The target is profilin from Actinomycetes.

Target sequence: MNDWQHYVDHDLIGSGKVNRAAIVGLDGGIVAASEGYTLSREEQLSLIEGFKDLARVQANGIRLAGRKFFVIQDDPSSIYAKKHADGATVVKTFRCIIVAEYDAPIQMTESVAIVESFADDLRKAGD

Starting minibinder: DRLRQERIAKVQRLAVTLETNPELQKKGDELLAAYEAADPARRKEIVKERVAYIREVRANIPANQ

The predicted pose of the binder on its target:
Amino acid sequence: MNDWQHYVDHDLIGSGKVNRAAIVGLDGGIVAASEGYTLSREEQLSLIEGFKDLARVQANGIRLAGRKFFVIQDDPSSIYAKKHADGATVVKTFRCIIVAEYDAPIQMTESVAIVESFADDLRKAGD
Amino acid sequence: DRLRQERIAKVQRLAVTLETNPELQKKGDELLAAYEAADPARRKEIVKERVAYIREVRANIPANQ
């Protein structure tokens, strides 16, 4: 039994290194999201299309819940972005996209490690 | 994996450099705004400017980290 809301609330938020998180289906749609965290449909679609055109994402940045982040590093499955002292990690798996923001004083390395480990676990399970 | 940990550590150094350098933050914000407003030809040029900007951010990483 996959409880996506449980994964968000416990594996991501519960780590203490992620302040807001969502899991987006590759066809669009919020599979689960932490309380109060809303990604618009346009933001969801931009992330999905963004993994198909990383050069545009690098130049344009990513917008999450109305906040624009500068992309500092990316690869075919991961986007790491900054907004002042806060940051975001976006990771695509086989079936979904994980979106996770952290606020200062959390460090990017701490948050990225949590999100990438979670993504690896999903991939091992076929997700 | 050791390679993933090294990649994450490198991105952390970039993140810290941006957090401690307001002029670099301002340049990054300006690049984002310029790209959003630009036509396709100007966007191609901004992509090149972003490459130079990331090189500048890396050059501002303290040597002894």

All structures and binding effects described here are inferred by computation rather than measured.

What does I8Q do, given that the binder's Ile8, in helix 1, rests against target Thr109 and Val112? The mutant underperforms the starting design in silico. It cannot be placed reliably on the target, perhaps because a polar amide replaces a useful hydrophobic contact.

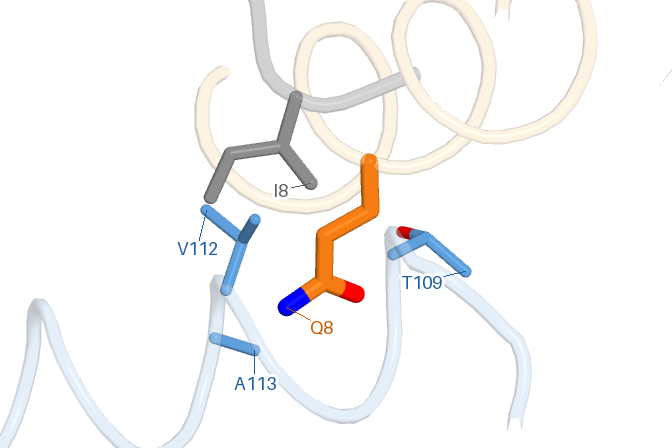
I8Q is overlaid on the earlier pose near target Thr109, Val112 and Ala113, with the old side chain gray, the new one orange and target residues blue. In every panel, a dashed line is a polar contact in that particular model; the description keeps to bonds found in a majority of the models.

How does V11I+V16R fare in helix 1, where Val11 lies against target Ile72, Gln73, Tyr80 and Met108, and Val16 grazes target Gln107? Predicted binding is about the same, so the starting design remains the template, the best so far. Ile11 keeps those partners except Met108, while Arg16 only brushes target Thr109. Neither seems to add much.

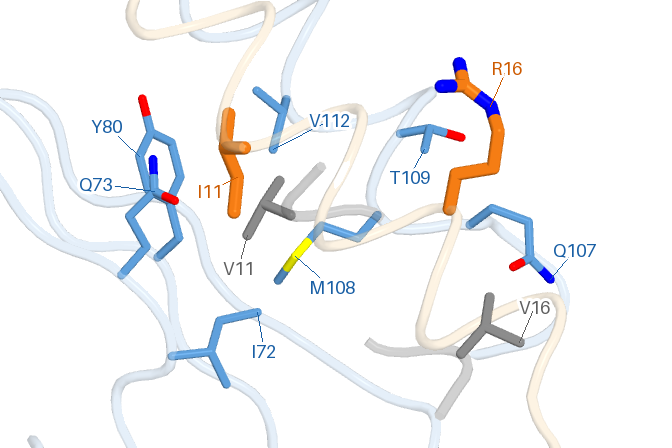
V11I+V16R is shown with target Ile72, Gln73, Tyr80, Gln107, Met108 and Thr109.

What follows from I46V, in helix 3, where Ile46 has no lasting contact with the target? This substitution is predicted to strengthen binding greatly and enters the template. Val46 makes no lasting contact either, though binder Gln25 now meets target His84. The contacts do not explain so large a gain.

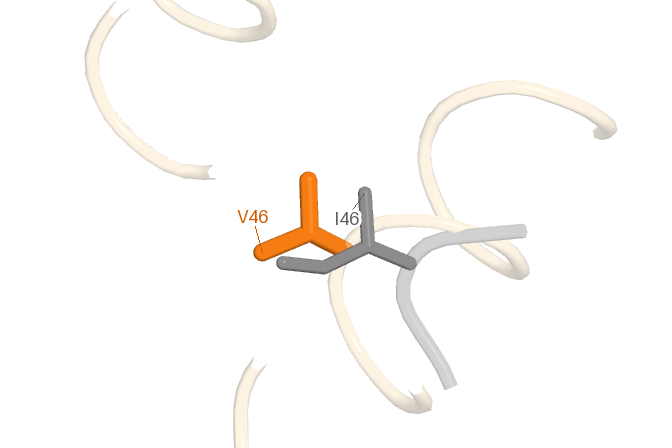
I46V is shown with no target residue close enough to draw.

What about R7Y, in helix 1, where the template's Arg7 only skims target Gln73? The mutant underperforms badly in silico. Tyr7 lies against target Gln73, Asp75 and Tyr80 and hydrogen-bonds to the Asp74 backbone, but binder Ile8, Val11 and Gln12 lose contacts with target Thr109, Met108 and Gln107, respectively. Fitting the ring may unsettle the rest of the helix.

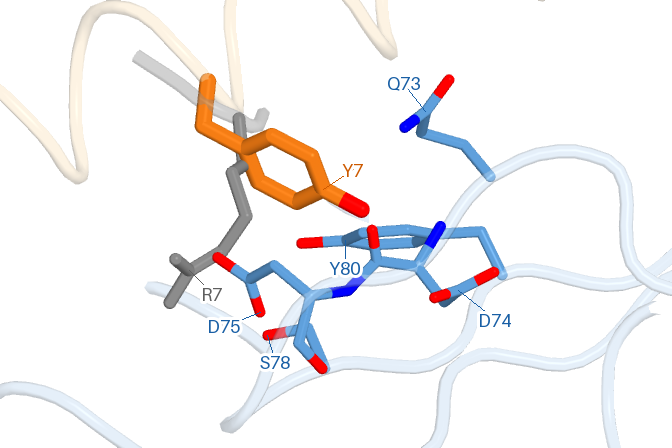
R7Y is shown near target Gln73, Asp74, Asp75 and Tyr80, with the old binder overlaid on the new pose.

How does Q25M+V46I compare, when Gln25 in helix 2 touches target His84 and Val46 has no steady partner? It is predicted to weaken binding sharply. Met25 reaches target Phe70 as well as His84, while binder Ala15 and Leu18 lose target Lys82. Undoing the helpful Val46 could account for the loss, so methionine cannot be singled out.

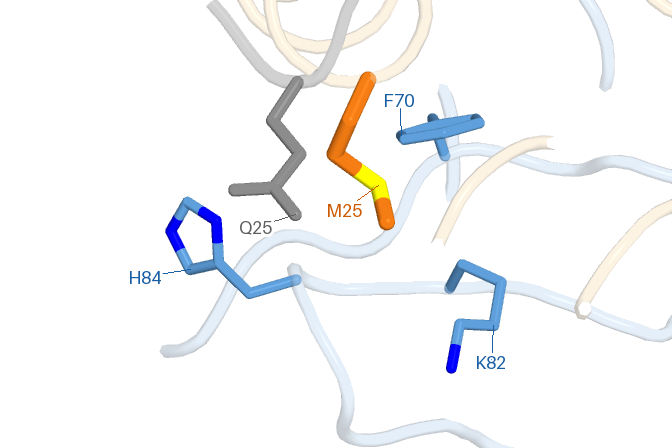
Q25M appears beside target Phe70, Lys82 and His84.

What happens with R4K, in helix 1, where Arg4 leans on target Glu116 and forms a salt bridge with target Asp120? In silico, the mutant underperforms by a wide margin. Lys4 keeps both contacts and adds a hydrogen bond to the Glu116 backbone, while binder Gln25 loses target His84. These small changes leave the drop unexplained.

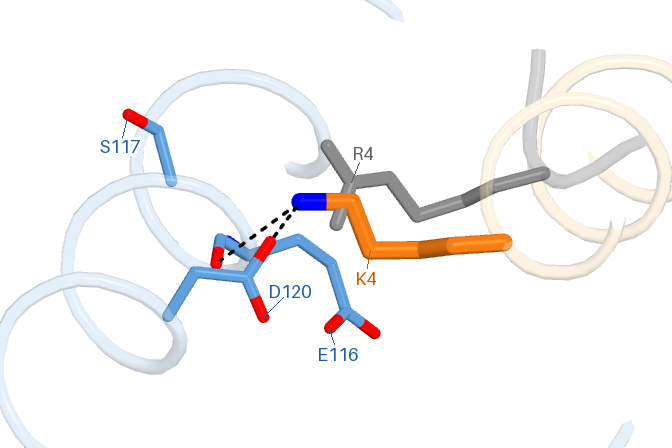
R4K appears beside target Glu116, Ser117 and Asp120.

And R4K+E19D, which also replaces helix 1's Glu19, a salt-bridge partner of target Lys82 and a neighbor of target Ala85? The pair outperforms the template in silico, and both substitutions are carried forward. Lys4 now pairs with target Glu116, while Asp19 keeps the Lys82 bridge and the Ala85 contact. Since R4K alone does poorly, E19D makes the difference in this background, perhaps because a shorter acid lets the helix sit better.

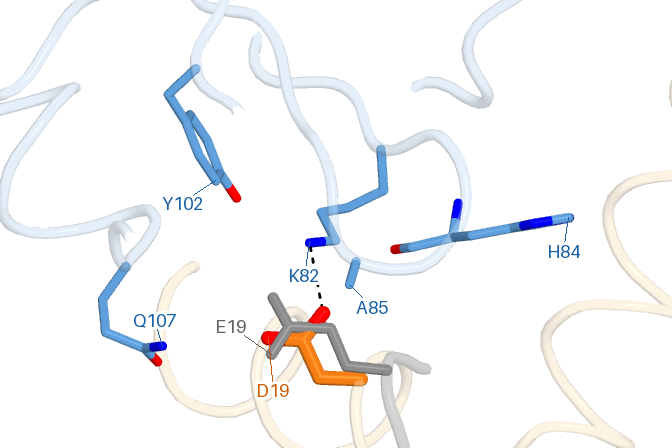
E19D is shown with target Lys82, His84 and Ala85.

What comes of A15I, in helix 1, where Ala15 sits against target Lys82 and Met108? The substitution is predicted to weaken binding severely. No reliable pose emerges, suggesting that a space suited to a methyl group cannot hold a branched side chain.

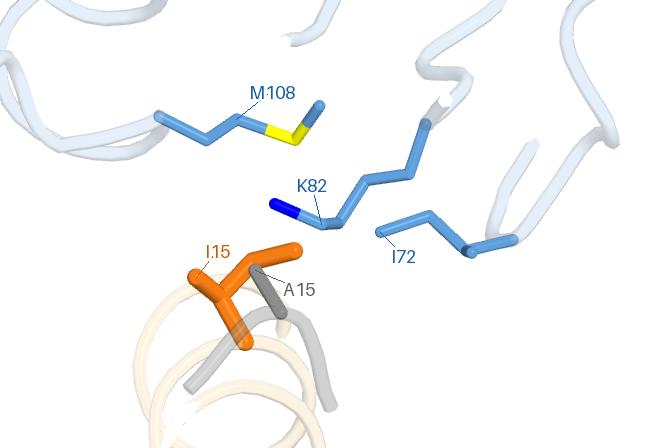
A15I is shown with target Ile72, Lys82 and Met108.

How does V11T fare, placing a hydroxyl where binder Val11 meets target Ile72, Gln73, Tyr80 and Met108? The mutant roughly ties in silico, and the template keeps valine. Thr11 holds the same partners. Valine, threonine and isoleucine all branch at the beta carbon, so shape may matter more here than polarity.

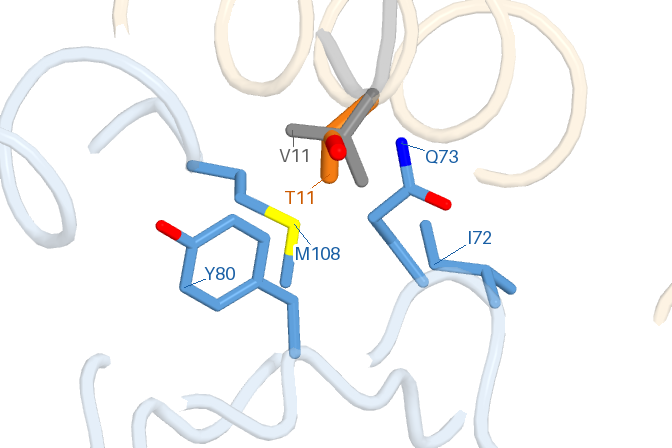
V11T appears among target Ile72, Gln73, Tyr80 and Met108.

What does Q12W do in helix 1, where Gln12 touches target Thr109 and hydrogen-bonds to target Gln107 and the backbone of Met108 and Thr109? It is predicted to weaken binding greatly. Trp12 still touches Thr109 but makes none of those bonds, probably because its rigid ring cannot stand in for an amide that both donates and accepts them.

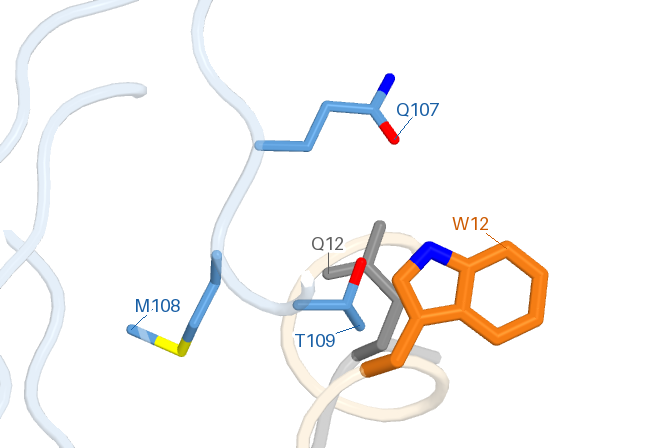
Q12W is shown with target Gln107, Met108 and Thr109.

What about Y35F, in helix 2, where Tyr35 rests on target Ala59 and Asn60? This mutant underperforms in silico. Phe35 lies against target Asn60 and Lys68, and distant contacts rearrange, with binder Val11 losing target Ile72. The hydroxyl may help orient the ring in these polar surroundings.

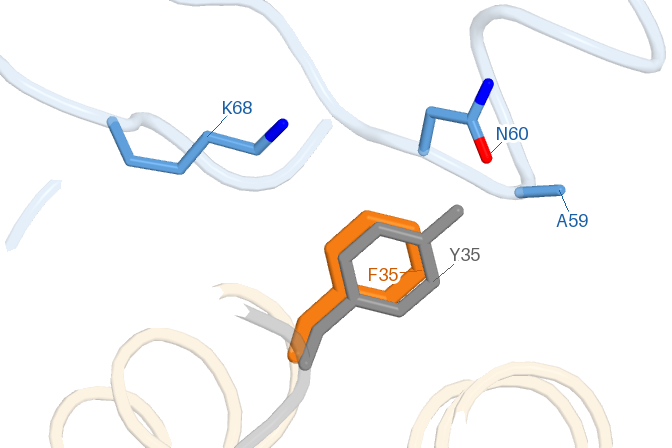
Y35F is shown near target Ala59, Asn60 and Lys68, with the old binder overlaid on the new pose.

How does L18E compare, given that Leu18 in helix 1 lies against target Lys82? A large weakening of binding is predicted, and no dependable pose is found. Although an acid could pair with lysine, leucine probably covers its hydrocarbon stem, where burying a charge is costly.

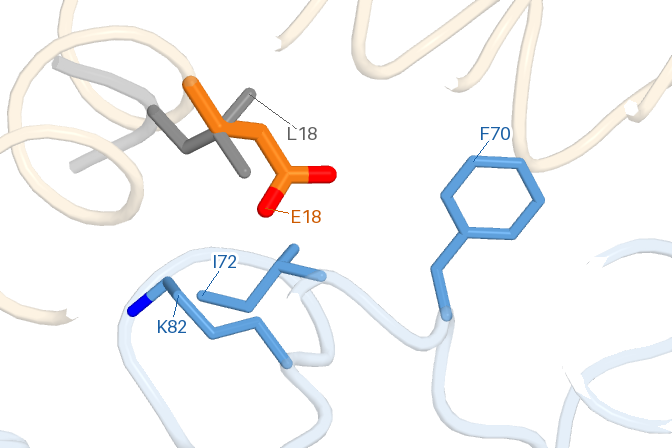
L18E appears beside target Phe70, Ile72 and Lys82.

What follows from A15K, at the binder alanine beside target Lys82 and Met108? The mutant underperforms heavily in silico and cannot be placed with confidence. As with isoleucine, crowding is the likely cause, and repulsion from Lys82 may add to it.

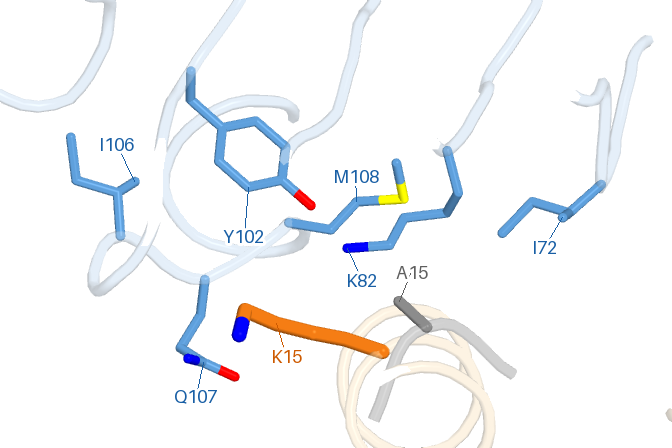
A15K is overlaid on the earlier pose near target Ile72, Lys82, Tyr102 and Met108.

What happens with R50K, in helix 3, where Arg50 lies against target Gln58 and Phe70 and hydrogen-bonds to the backbone of target Gln58 and Val71? The substitution is predicted to weaken binding sharply. Lys50 keeps the hydrogen bonds but loses the packing, and binder Leu31 also leaves Phe70. Arginine's flat guanidinium group may supply a surface that lysine lacks.

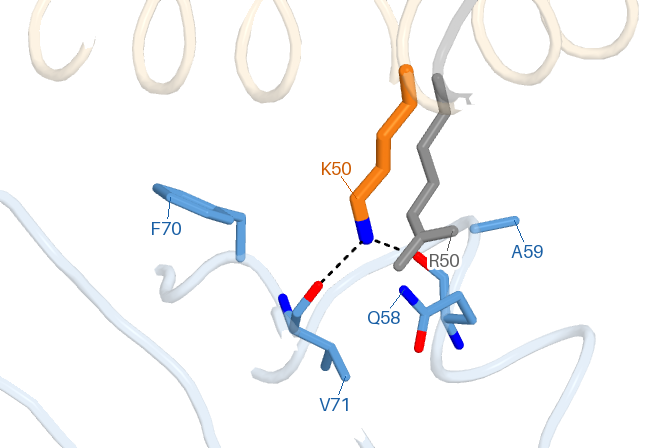
R50K is shown with target Gln58, Ala59, Phe70 and Val71.

How does L32H fare in helix 2, where Leu32 touches target Lys68 and Phe70? In silico, it underperforms the template by far. His32 meets target Phe70 and Lys83, while binder Gln25 loses target His84 and binder Leu31 loses Phe70. The stiff ring may disturb its neighbors' fit.

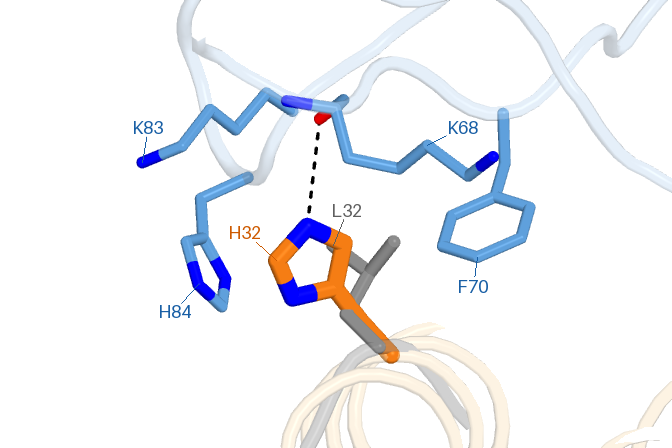
L32H is shown near target Lys68, Phe70, Lys83 and His84, with the old binder overlaid on the new pose.

What comes of R50Y, replacing the binder arginine that contacts target Gln58, Phe70 and Val71? The mutant outperforms in silico and becomes the template. Tyr50 gives up the backbone bonds and settles on target Phe70 and Ile72. The pose shifts, taking binder Ile8 from target Val112 to Glu116. Together with R50K, this suggests that covering Phe70 matters more than those bonds.

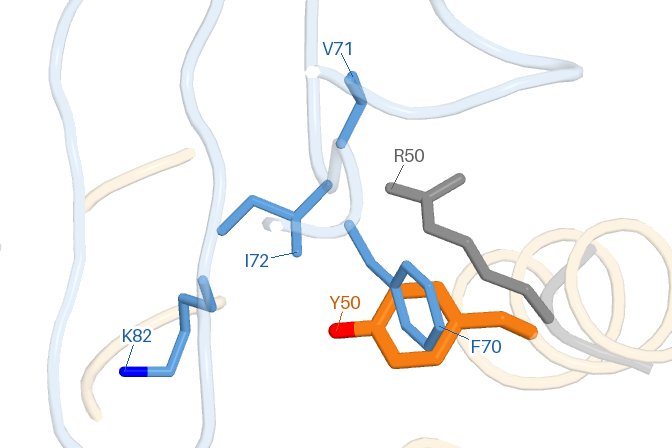
R50Y is shown near target Phe70, Val71 and Ile72, with the old binder overlaid on the new pose.

What does I8D+L14M do in helix 1, where Ile8 now touches target Glu116 and Leu14 touches target Ile72? The pair is predicted to weaken binding greatly. The pose moves, Asp8 merely grazes target Val112, Met14 stays on Ile72, and binder Lys4 loses its bridge to Glu116. Repulsion between Asp8 and Glu116 is plausible, as is the loss of hydrophobic contact suspected for I8Q, but neither substitution is tested alone.

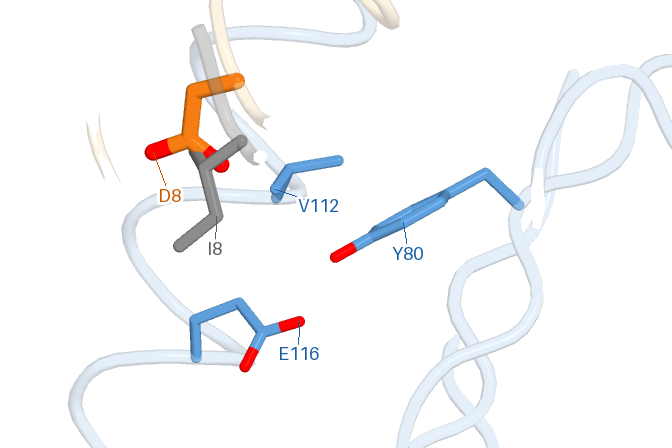
I8D appears beside target Tyr80, Val112 and Glu116.

How does L32N compare, now that binder Leu32 lies against target Phe70 and His84? It is predicted to strengthen binding and is kept. Asn32 retains both partners, adds target Lys83 and hydrogen-bonds to the His84 backbone, while binder Tyr35 switches its hydrogen bond from target Lys68 to Arg63. A compact amide may fit where histidine does not, although the two are tried on different templates.

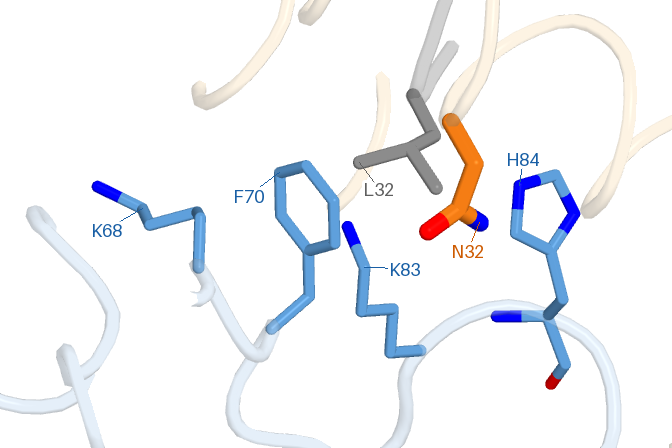
L32N is shown with target Lys68, Phe70, Lys83 and His84.

The best design overall carries R4K+E19D+L32N+I46V+R50Y and far outperforms the start in silico, with a confidently predicted interface.

Final sequence: DRLKQERIAKVQRLAVTLDTNPELQKKGDELNAAYEAADPARRKEVVKEYVAYIREVRANIPANQ

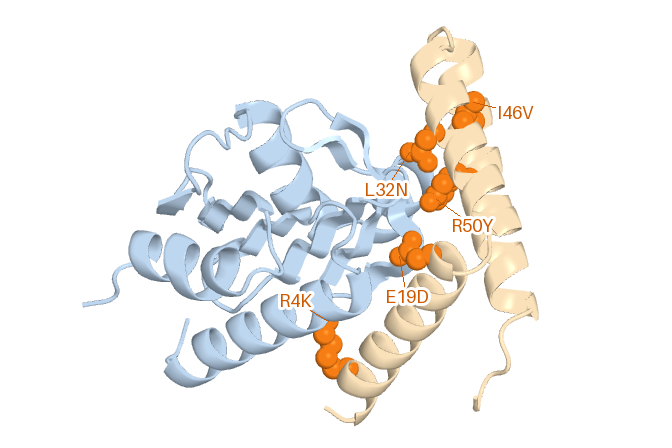
The whole final complex shows the target in pale blue, the binder in pale orange and the side chains that differ from the start as orange spheres.

What, then, does this profilin want from a binder? Along binder helix 1, the predictions favor hydrophobic side chains at 8 and 18, a beta-branched one at 11 against target Ile72, Gln73 and Tyr80, a hydrogen-bonding glutamine at 12 and a tiny alanine at 15. Salt bridges flank this stretch, from Lys4 to target Asp75 and Glu116 and from Asp19 to target Lys82, with Lys4 favored only alongside Asp19.

On helices 2 and 3, the predictions favor surrounding target Phe70 with tyrosines at 35 and 50 and a small amide at 32 that reaches the target's His84 backbone. Valine is preferred at 46, despite making no steady contact. They argue against bulk at 15, large rings at 7 and 12, polar or acidic side chains at 8, an acid at 18, histidine at 32, phenylalanine at 35 and lysine at 50.